# Shaping a minibinder against a CesT family chaperone

The surface we are looking at today is a helical stretch of the target, rich in methionine and leucine, together with the strands that lie beside it. It belongs to a CesT family type III secretion system chaperone from Hahella. Our binder, 86 residues long, covers it with its first two helices and the loop between them.

Here is the target: MHTYNQFESLLFRFCQRHQIAMIRPDANLHYVVYIDNLAVRCFSQSGSIYLQIDLEELPGAGPEHTQTGKHLMQQSLLDSLQTSSVVALDQQNRVILFQTLPLDDCQLHDLETAMETLANQAEAYGGILGS

And here is the starting binder: SKEQEEMKKFAKGQLAQLVKNFKEGKINEEKAYKLVRSHVNFIEDELNDEDFEEILEYYIKTVKEEIGSEEIAKMLEEIYEKKFLK

Structure prediction before any mutation:
């Protein structure tokens, strides 16, 4: 018998309300939730909820790579002022979009707003990466 | 080269803005850590080793003096040691 913790209960309620199938967690206790074909990796650690989308690598090499990377860094700093989400590069130069929420005070509405924001930003950054 | 100097200027400007946002309380340490890590990953890809070492030293000094984050400074110092001291 599996008993949901506070994070899992919140995520389950989100999935029920939005009619999303909740996928079993991986070995690291990460859940994947699909929103409009975006795979959102969801997990809890140290009293926080983490939501992450893995985007594409930066384009090619040379001037386009440099210009796109600069654009992403500038836009990421601007976006960090208005949302709790962050665009970052991982060690493989893949663009990741992530957001954290405090678990203690997180209501279903807060998670919904976070997911909507994350999805909108993923589309915007995807346009920058694909352009 | 001109491109290397422009990238170094860009990297310093991005850090200055990040520091300002942190001091004003607009971003927390966890967010600053991820942003700084991302800057360094990108800059390492764009700069030759000599210029990257220069920028990394600048980042370490600035983080220690302006942010005061031991966690961010430790992360940057580990990158420096791995690439330049071994």
């Amino acid at each position: 018998m599996h008993t949901y913790n506070q994070f899992e209960s919140l995520l389950f309620r989100f999935c029920q309300r939005h009619q999303i199938a909740m996928i079993r967690p991986d070995a690291n206790l990460h859940y994947v939730v699909y929103i409009d074909n975006l795979a959102v990796r969801c997990f809890s650690q140290s009293g926080s909820i983490y939501l992450q989308i893995d985007l594409e690598e930066l384009p090619g090499a040379g001037p386009e790579h440099t210009q796109t990377g600069k654009h992403l860094m500038q836009q990421s700093l601007l976006d960090s002022l208005q949302t709790s989400s962050v665009v970052a590069l991982d060690q493989q130069n893949r663009v990741i979009l992530f957001q954290t929420l405090p678990l203690d005070d997180c209501q279903l509405h807060d998670l919904e707003t976070a997911m909507e924001t994350l999805a909108n930003q993923a589309e915007a950054y995807g346009g920058i990466l694909g352009s | 080269s001109k491109e290397q100097e422009e990238m170094k200027k860009f990297a310093k400007g991005q850090l200055a803005q990040l520091v300002k946002n942190f001091k004003e309380g607009k971003i927390n340490e966890e967010k600053a850590y991820k942003l700084v890590r991302s800057h360094v990953n990108f800059i390492e890809d764009e700069l030759n080793d000599e210029d990257f070492e220069e920028i990394l030293e600048y980042y370490i000094k600035t983080v220690k003096e302006e942010i005061g984050s031991e966690e961010i400074a430790k992360m940057l110092e580990e990158i420096y040691e791995k690439k330049f001291l071994k």

Every structure and effect I describe comes from a computer model's assessment of the interface, and none is measured. Each candidate makes substitutions in the working design, our best binder so far, and is compared with it.

## 1. Binder position 14

We begin with glutamine 14 to leucine: a probable improvement against the target. In the binder's first helix, glutamine rests on the target's Gln74 and Leu77, whereas leucine turns to Met73. Pairing two nonpolar side chains plausibly explains the gain, which comes even though binder Asp45 loses a hydrogen bond to target His65. We carry Leu14 forward.

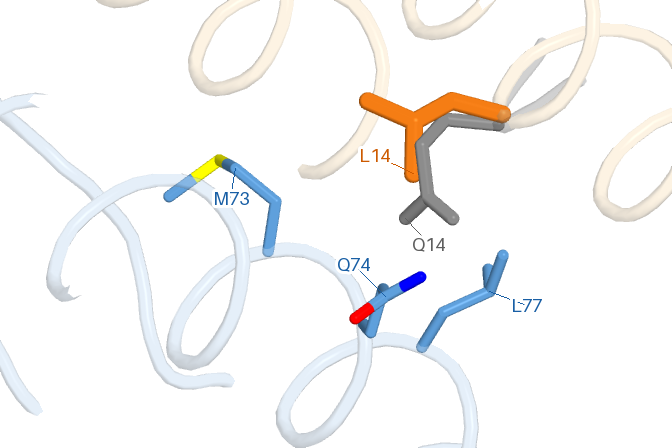
Glutamine 14 to leucine, with the old side chain gray, the new one orange, and target Met73, Gln74 and Leu77 blue. Only one of the repeated predictions is pictured each time, with dashes for its possible hydrogen bonds; the text counts only contacts that most of the models share.

## 2. Binder positions 38 and 45

With serine 38 to lysine and aspartate 45 to glutamate, predicted binding worsens sharply. Both sit in the second helix, where serine touches target Ala88 and hydrogen-bonds to the Leu89 backbone, while aspartate grazes target His65 and Asn93. The candidate cannot be placed reliably, so its contacts are unknown. Lysine may be too long here, but this pair cannot tell us.

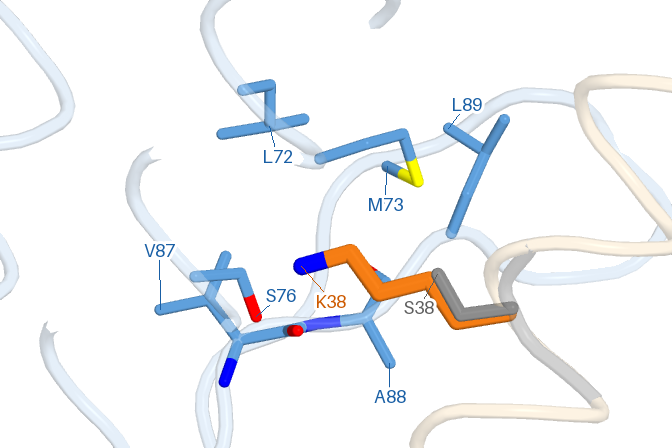
Serine 38 to lysine, overlaid on the earlier pose, near target Val87, Ala88 and Leu89.

## 3. Binder position 14

For leucine 14 to valine, the modelled interface is likely equal to that of the working design. Valine still reaches target Met73, so either nonpolar side chain seems to serve, although some hydrogen bonds rearrange elsewhere. We keep leucine.

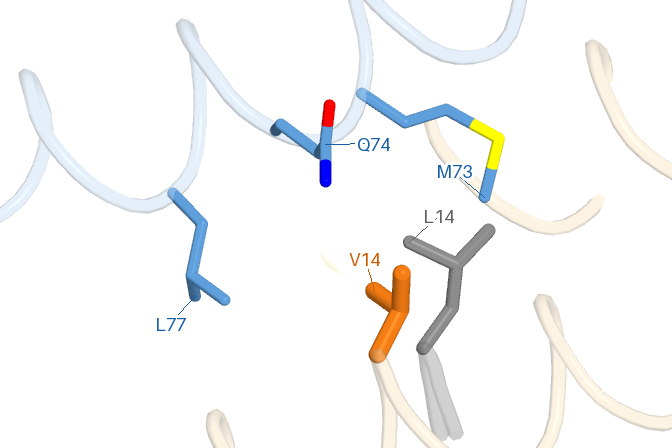
Leucine 14 to valine beside target Met73, Gln74 and Leu77.

## 4. Binder position 46

Next is glutamate 46 to leucine: a probable improvement. Glutamate, in the second helix, hydrogen-bonds to target His65 and Thr66. Leucine gives up those bonds and lies against His65 and Gly69. Glycine leaves room on a helix surface, and covering that spot may be worth more than polar bonds that compete with water. Leu46 joins the working design.

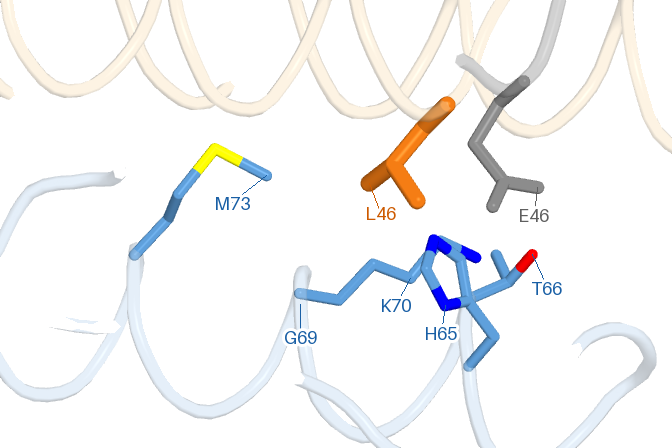
Glutamate 46 to leucine beside target His65, Thr66 and Gly69.

## 5. Binder positions 26 and 46

With lysine 26 to isoleucine and leucine 46 to tyrosine, binding is expected to worsen greatly. In the loop, position 26 touches target Leu81 either way. Tyrosine retains leucine's partners, adds target Thr66, and hydrogen-bonds to the backbone of His65 and Gly69. Some packing is lost elsewhere, but the contacts do not explain so large a drop.

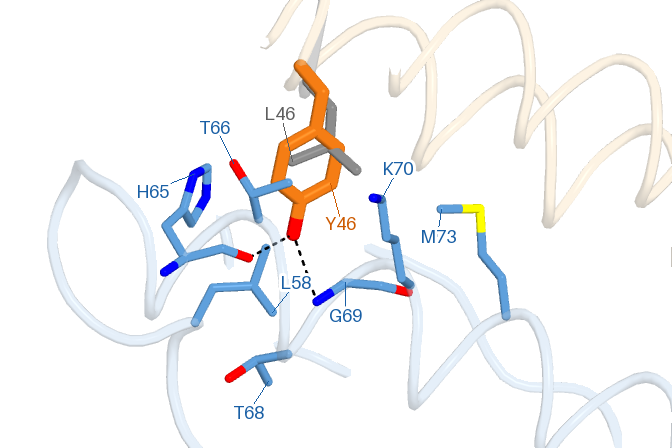
Leucine 46 to tyrosine beside target His65, Thr66 and Gly69.

## 6. Binder positions 42 and 45

For phenylalanine 42 to arginine with aspartate 45 to asparagine, the computed interface is likely far worse than the working design's. From the second helix, phenylalanine nestles among target Leu72, Met73, Val87, Ala88 and Leu89, while aspartate hydrogen-bonds to His65. No dependable pose emerges for the candidate. I suspect the charge entering a greasy pocket, though the two substitutions are not separated.

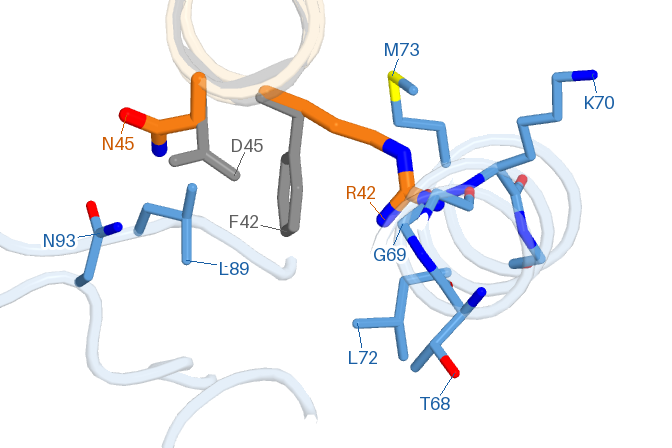
Phenylalanine 42 to arginine and aspartate 45 to asparagine, overlaid on the earlier pose, near target Leu72, Met73, Leu89 and Asn93.

## 7. Binder position 38

Now serine 38 to isoleucine: a probable impairment. In the working design, serine hydrogen-bonds to the backbone of target Val87. Isoleucine instead leans on Val86 and Val87, and binder Lys34 loses its hold on target Val86 and Thr100. A branched side chain may crowd this strand.

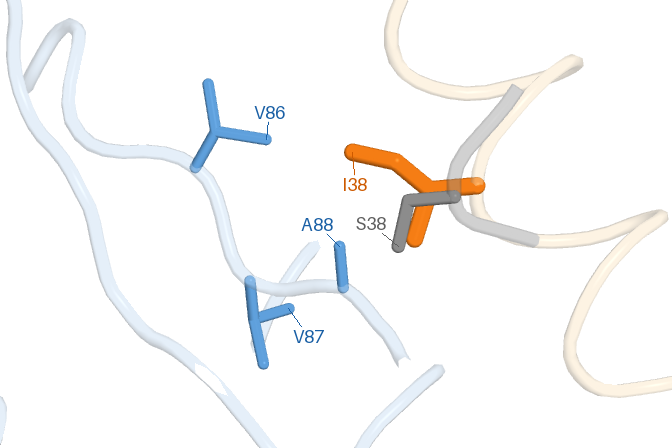
Serine 38 to isoleucine beside target Val86, Val87 and Ala88.

## 8. Binder position 38

With serine 38 to tryptophan, predicted binding worsens. The ring spreads over target Val86, Ala88 and Phe98, but serine's backbone bond disappears, as does one from binder Lys31 to target Thr83. Extra bulk apparently does not repay the loss of a close fit.

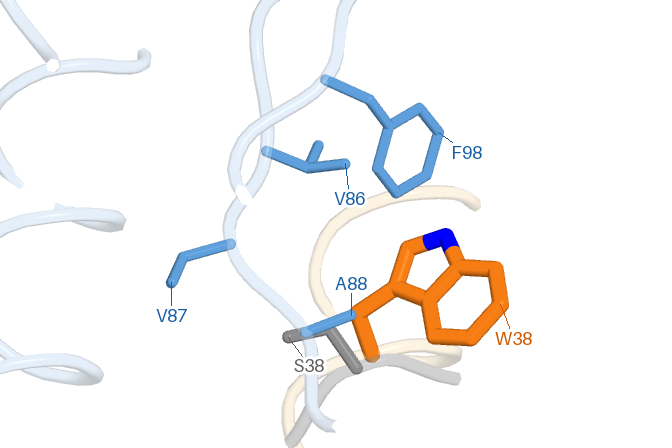
Serine 38 to tryptophan beside target Val86, Ala88 and Phe98.

## 9. Binder position 42

For phenylalanine 42 to tyrosine, the modelled interface is likely much poorer than the working design's. The ring keeps most of its neighbours, exchanging target Val87 for Leu58. The only chemical addition is a hydroxyl, which is probably costly to bury among nonpolar residues without a bonding partner.

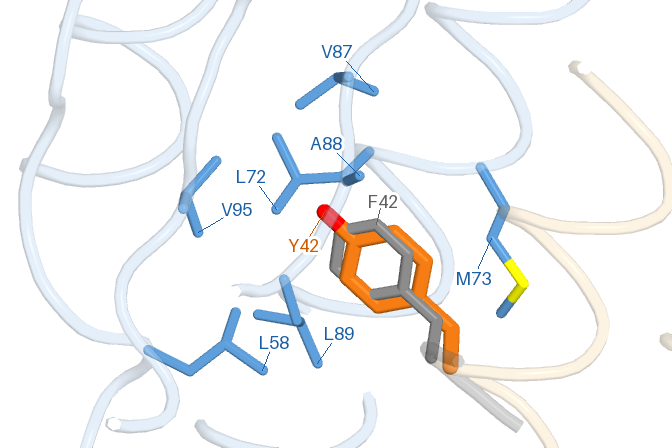
Phenylalanine 42 to tyrosine among target Leu58, Leu72, Met73 and Leu89.

## 10. Binder positions 27 and 43

Take isoleucine 27 to asparagine with isoleucine 43 to leucine: probably a wash. The loop residue, 27, trades packing against target Ser80 for a hydrogen bond to it, and position 43 stays on target Met73. Each keeps its partner, which may be why little changes. We retain both isoleucines.

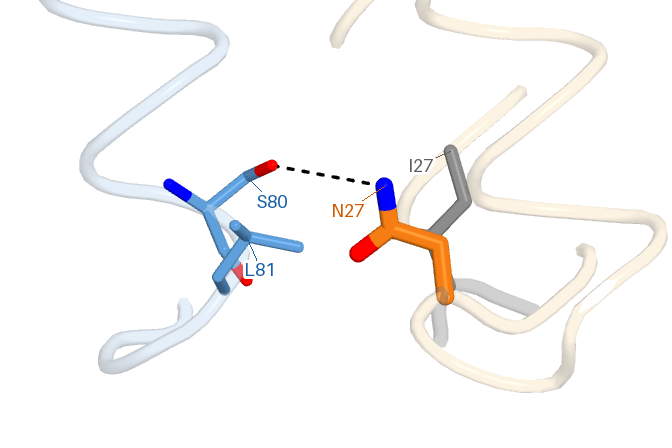
Isoleucine 27 to asparagine beside target Ser80 and Leu81.

## 11. Binder position 42

With phenylalanine 42 to aspartate, computed binding worsens steeply. Of the ring's target partners, only Met73 remains. A short, charged side chain presumably pays twice, leaving the pocket unfilled and giving up water to enter it.

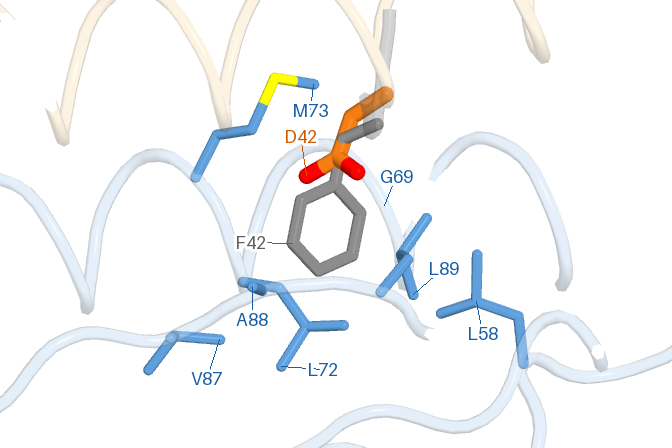
Phenylalanine 42 to aspartate among target Leu72, Met73, Val87 and Leu89.

## 12. Binder position 10

For phenylalanine 10 to serine, the predicted interface likely matches the working design's. This first-helix ring lies across target Lys70, Met73 and Gln74, and serine reaches only Lys70. Binder Leu14 picks up target Gln74, perhaps compensating. So a residue can look well packed and still be dispensable. We stay with phenylalanine.

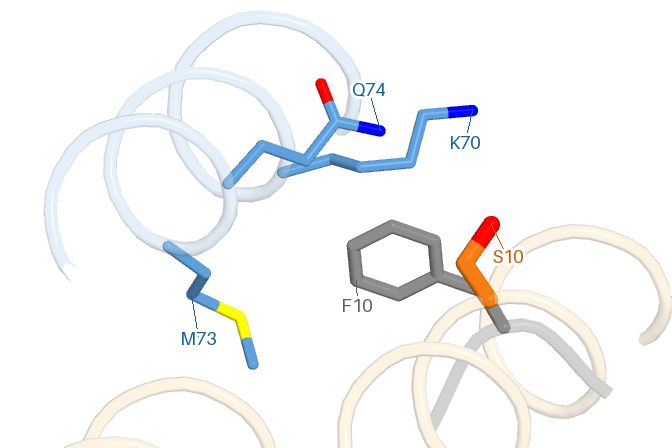
Phenylalanine 10 to serine beside target Lys70, Met73 and Gln74.

## 13. Binder position 10

Then phenylalanine 10 to alanine: a probable wash. Alanine also keeps only target Lys70, while binder Met7 gains contact with target Thr66 and Met73. Neighbours again seem able to cover for the ring. The working design is unchanged.

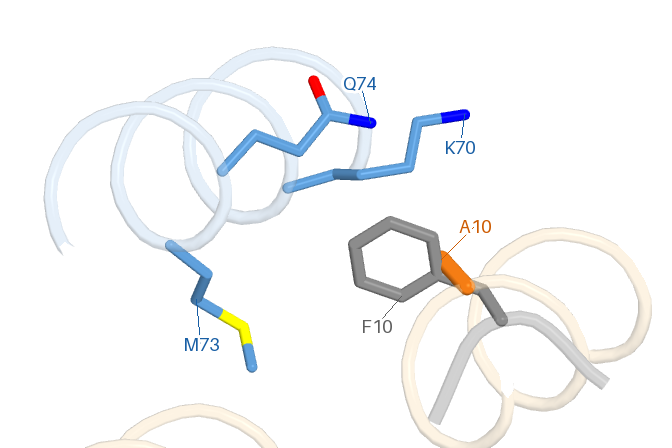
Phenylalanine 10 to alanine beside target Lys70, Met73 and Gln74.

## 14. Binder positions 39 and 41

With histidine 39 to glutamine and asparagine 41 to glutamine, predicted binding improves. Histidine, in the second helix, contacts target Met73 and Leu77 and bonds to the Met73 backbone, while its replacement only brushes them. At 41, asparagine hardly reaches target Leu89, but glutamine, one carbon longer, rests against it and hydrogen-bonds to its backbone. That reach is an attractive explanation, although neither substitution is tested alone. We carry both forward.

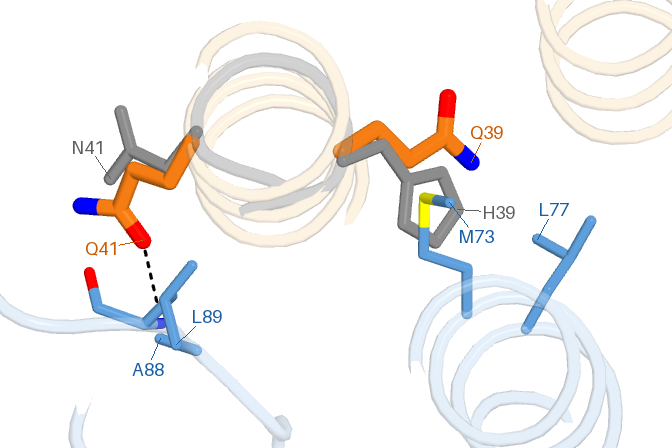
Histidine 39 and asparagine 41, each changed to glutamine, near target Met73, Leu77 and Leu89.

## 15. Binder positions 10 and 45

For phenylalanine 10 to tryptophan with aspartate 45 to glutamate, the computed interface is likely on a par with the working design's. Tryptophan keeps target Lys70 and Met73 but lets go of Gln74. Glutamate preserves aspartate's hydrogen bonds to target His65 and Asn93. We adopt neither, but glutamate's being tolerated here hints that lysine was the trouble in candidate 2.

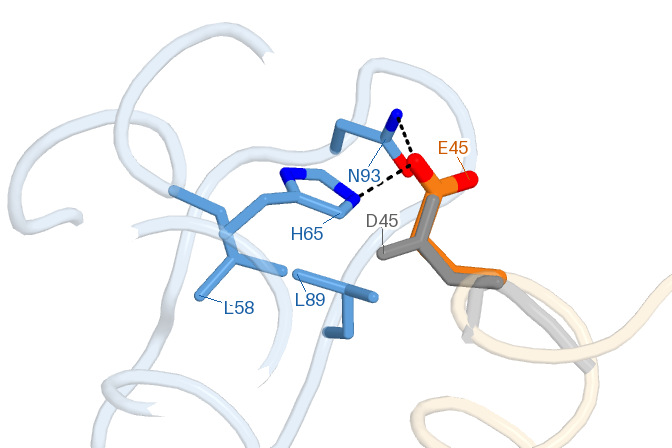
Aspartate 45 to glutamate beside target His65, Leu89 and Asn93.

## 16. Binder position 27

Consider isoleucine 27 to leucine: probably no real change. Isoleucine now only skims target Ser80 and Leu81, and leucine settles against Ser80. That loop contact seems to be worth little, and isoleucine stays.

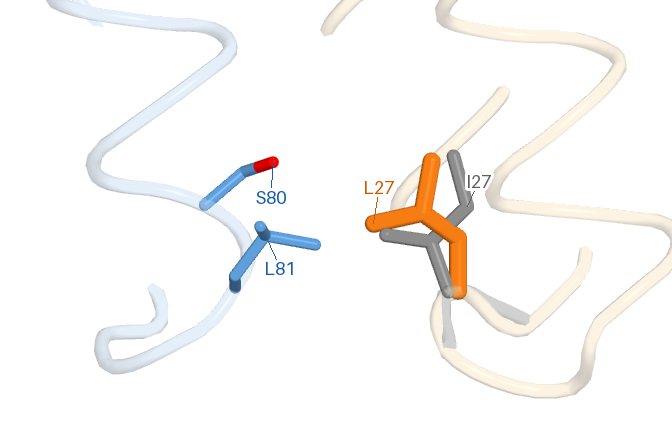
Isoleucine 27 to leucine beside target Ser80 and Leu81.

## 17. Binder position 42

With phenylalanine 42 to tyrosine, now alongside Gln39 and Gln41 in the binder, expected binding worsens. The drop is plain, though smaller than in candidate 9. Both rings touch the same target residues, so their partners do not explain it. The buried hydroxyl remains my inference, and binder Leu46 also slips off target Gly69.

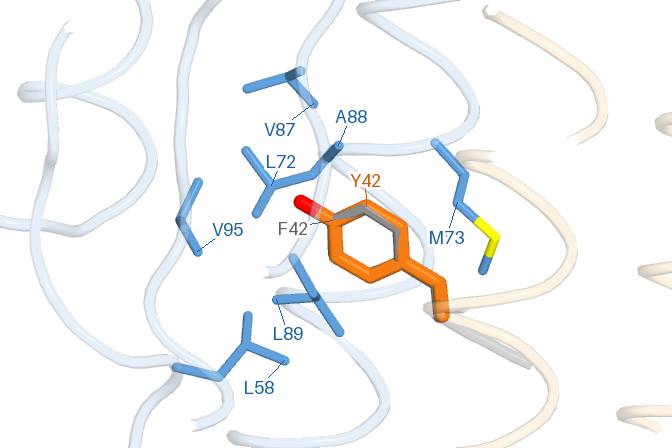
Phenylalanine 42 to tyrosine among target Leu58, Leu72, Val87 and Leu89.

## 18. Binder positions 30 and 42

For glutamate 30 to asparagine with phenylalanine 42 to valine, the modelled interface likely falls far below the working design's. Position 30, in the second helix, loses only a glancing contact with target Thr100. Valine keeps target Gly69, Met73 and Leu89 but misses Leu58, Leu72, Val87 and Ala88. An underfilled pocket is a plausible cause, though the pair leaves that unproven.

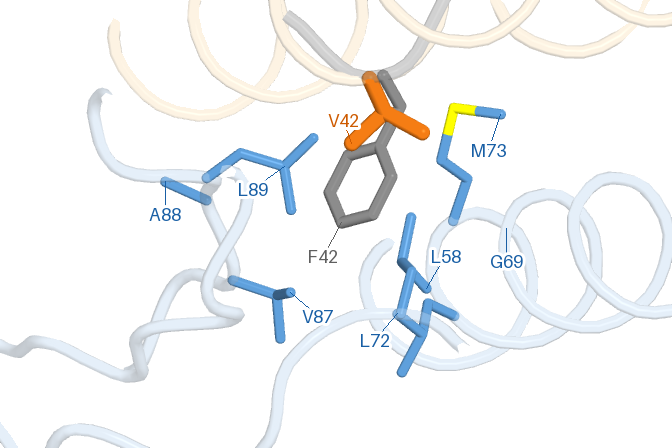
Phenylalanine 42 to valine among target Leu58, Gly69, Met73 and Leu89.

## 19. Binder position 38

Here is serine 38 to glutamine: a probable impairment, and a large one. Serine bonds to the target's Val87 backbone and touches Ala88. Glutamine bonds to target Ser76 instead and presses on Val87, while binder Lys34 and Leu35 lose target Phe98 and Val86, respectively. Even a polar side chain seems disruptive here when it is long.

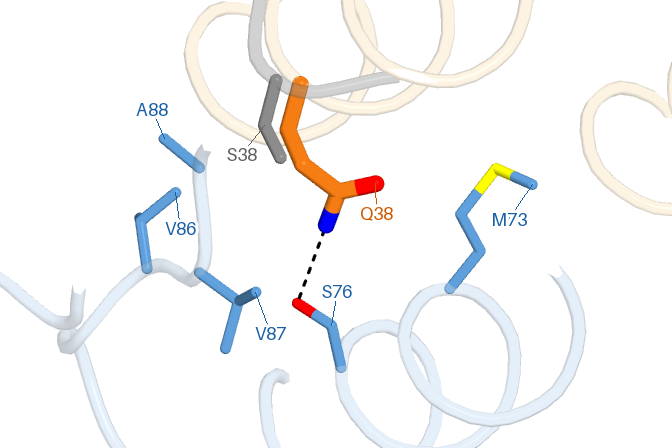
Serine 38 to glutamine beside target Ser76, Val87 and Ala88.

## The resulting design

The best design overall is candidate 14, which carries Leu14, Gln39, Gln41 and Leu46. It ranks far above the start, and its interface is predicted with confidence.

Its sequence is: SKEQEEMKKFAKGLLAQLVKNFKEGKINEEKAYKLVRSQVQFIEDLLNDEDFEEILEYYIKTVKEEIGSEEIAKMLEEIYEKKFLK

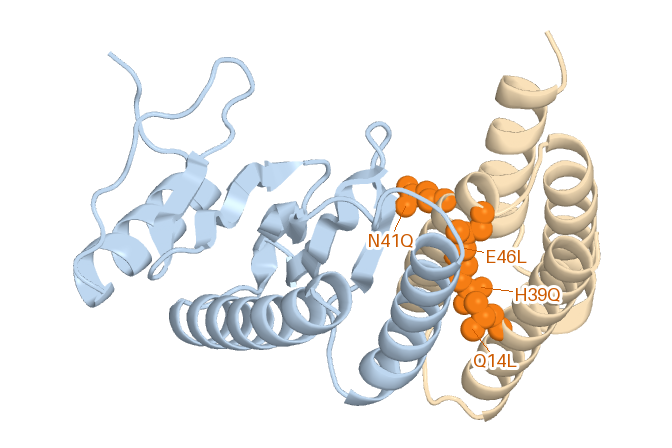
The whole complex, with the target pale blue, the binder pale orange, and side chains that differ from the start as orange spheres.

## What this target wants from a binder

The predictions favor an interface built around the binder's second helix. Phe42 fills the pocket lined by target Leu58, Gly69, Leu72, Met73, Val87, Ala88 and Leu89, and Ser38 fits closely against the target's strand backbone. Every candidate that changes either fares worse. Avoid charge, an added hydroxyl or, probably, a smaller side chain at 42, and avoid bulk at 38, whether polar or nonpolar.

Around that centre, the predictions favor leucine or valine at 14 against target Met73, and leucine at 46 over target His65 and Gly69. Tyrosine at 46 is disfavored, at least when paired with isoleucine at 26. Glutamines at 39 and 41 are favored together, and either acidic residue at 45 can bond to target His65 and Asn93. Binder positions 10 and 27 accept quite different side chains, with no predicted gain from any we have seen.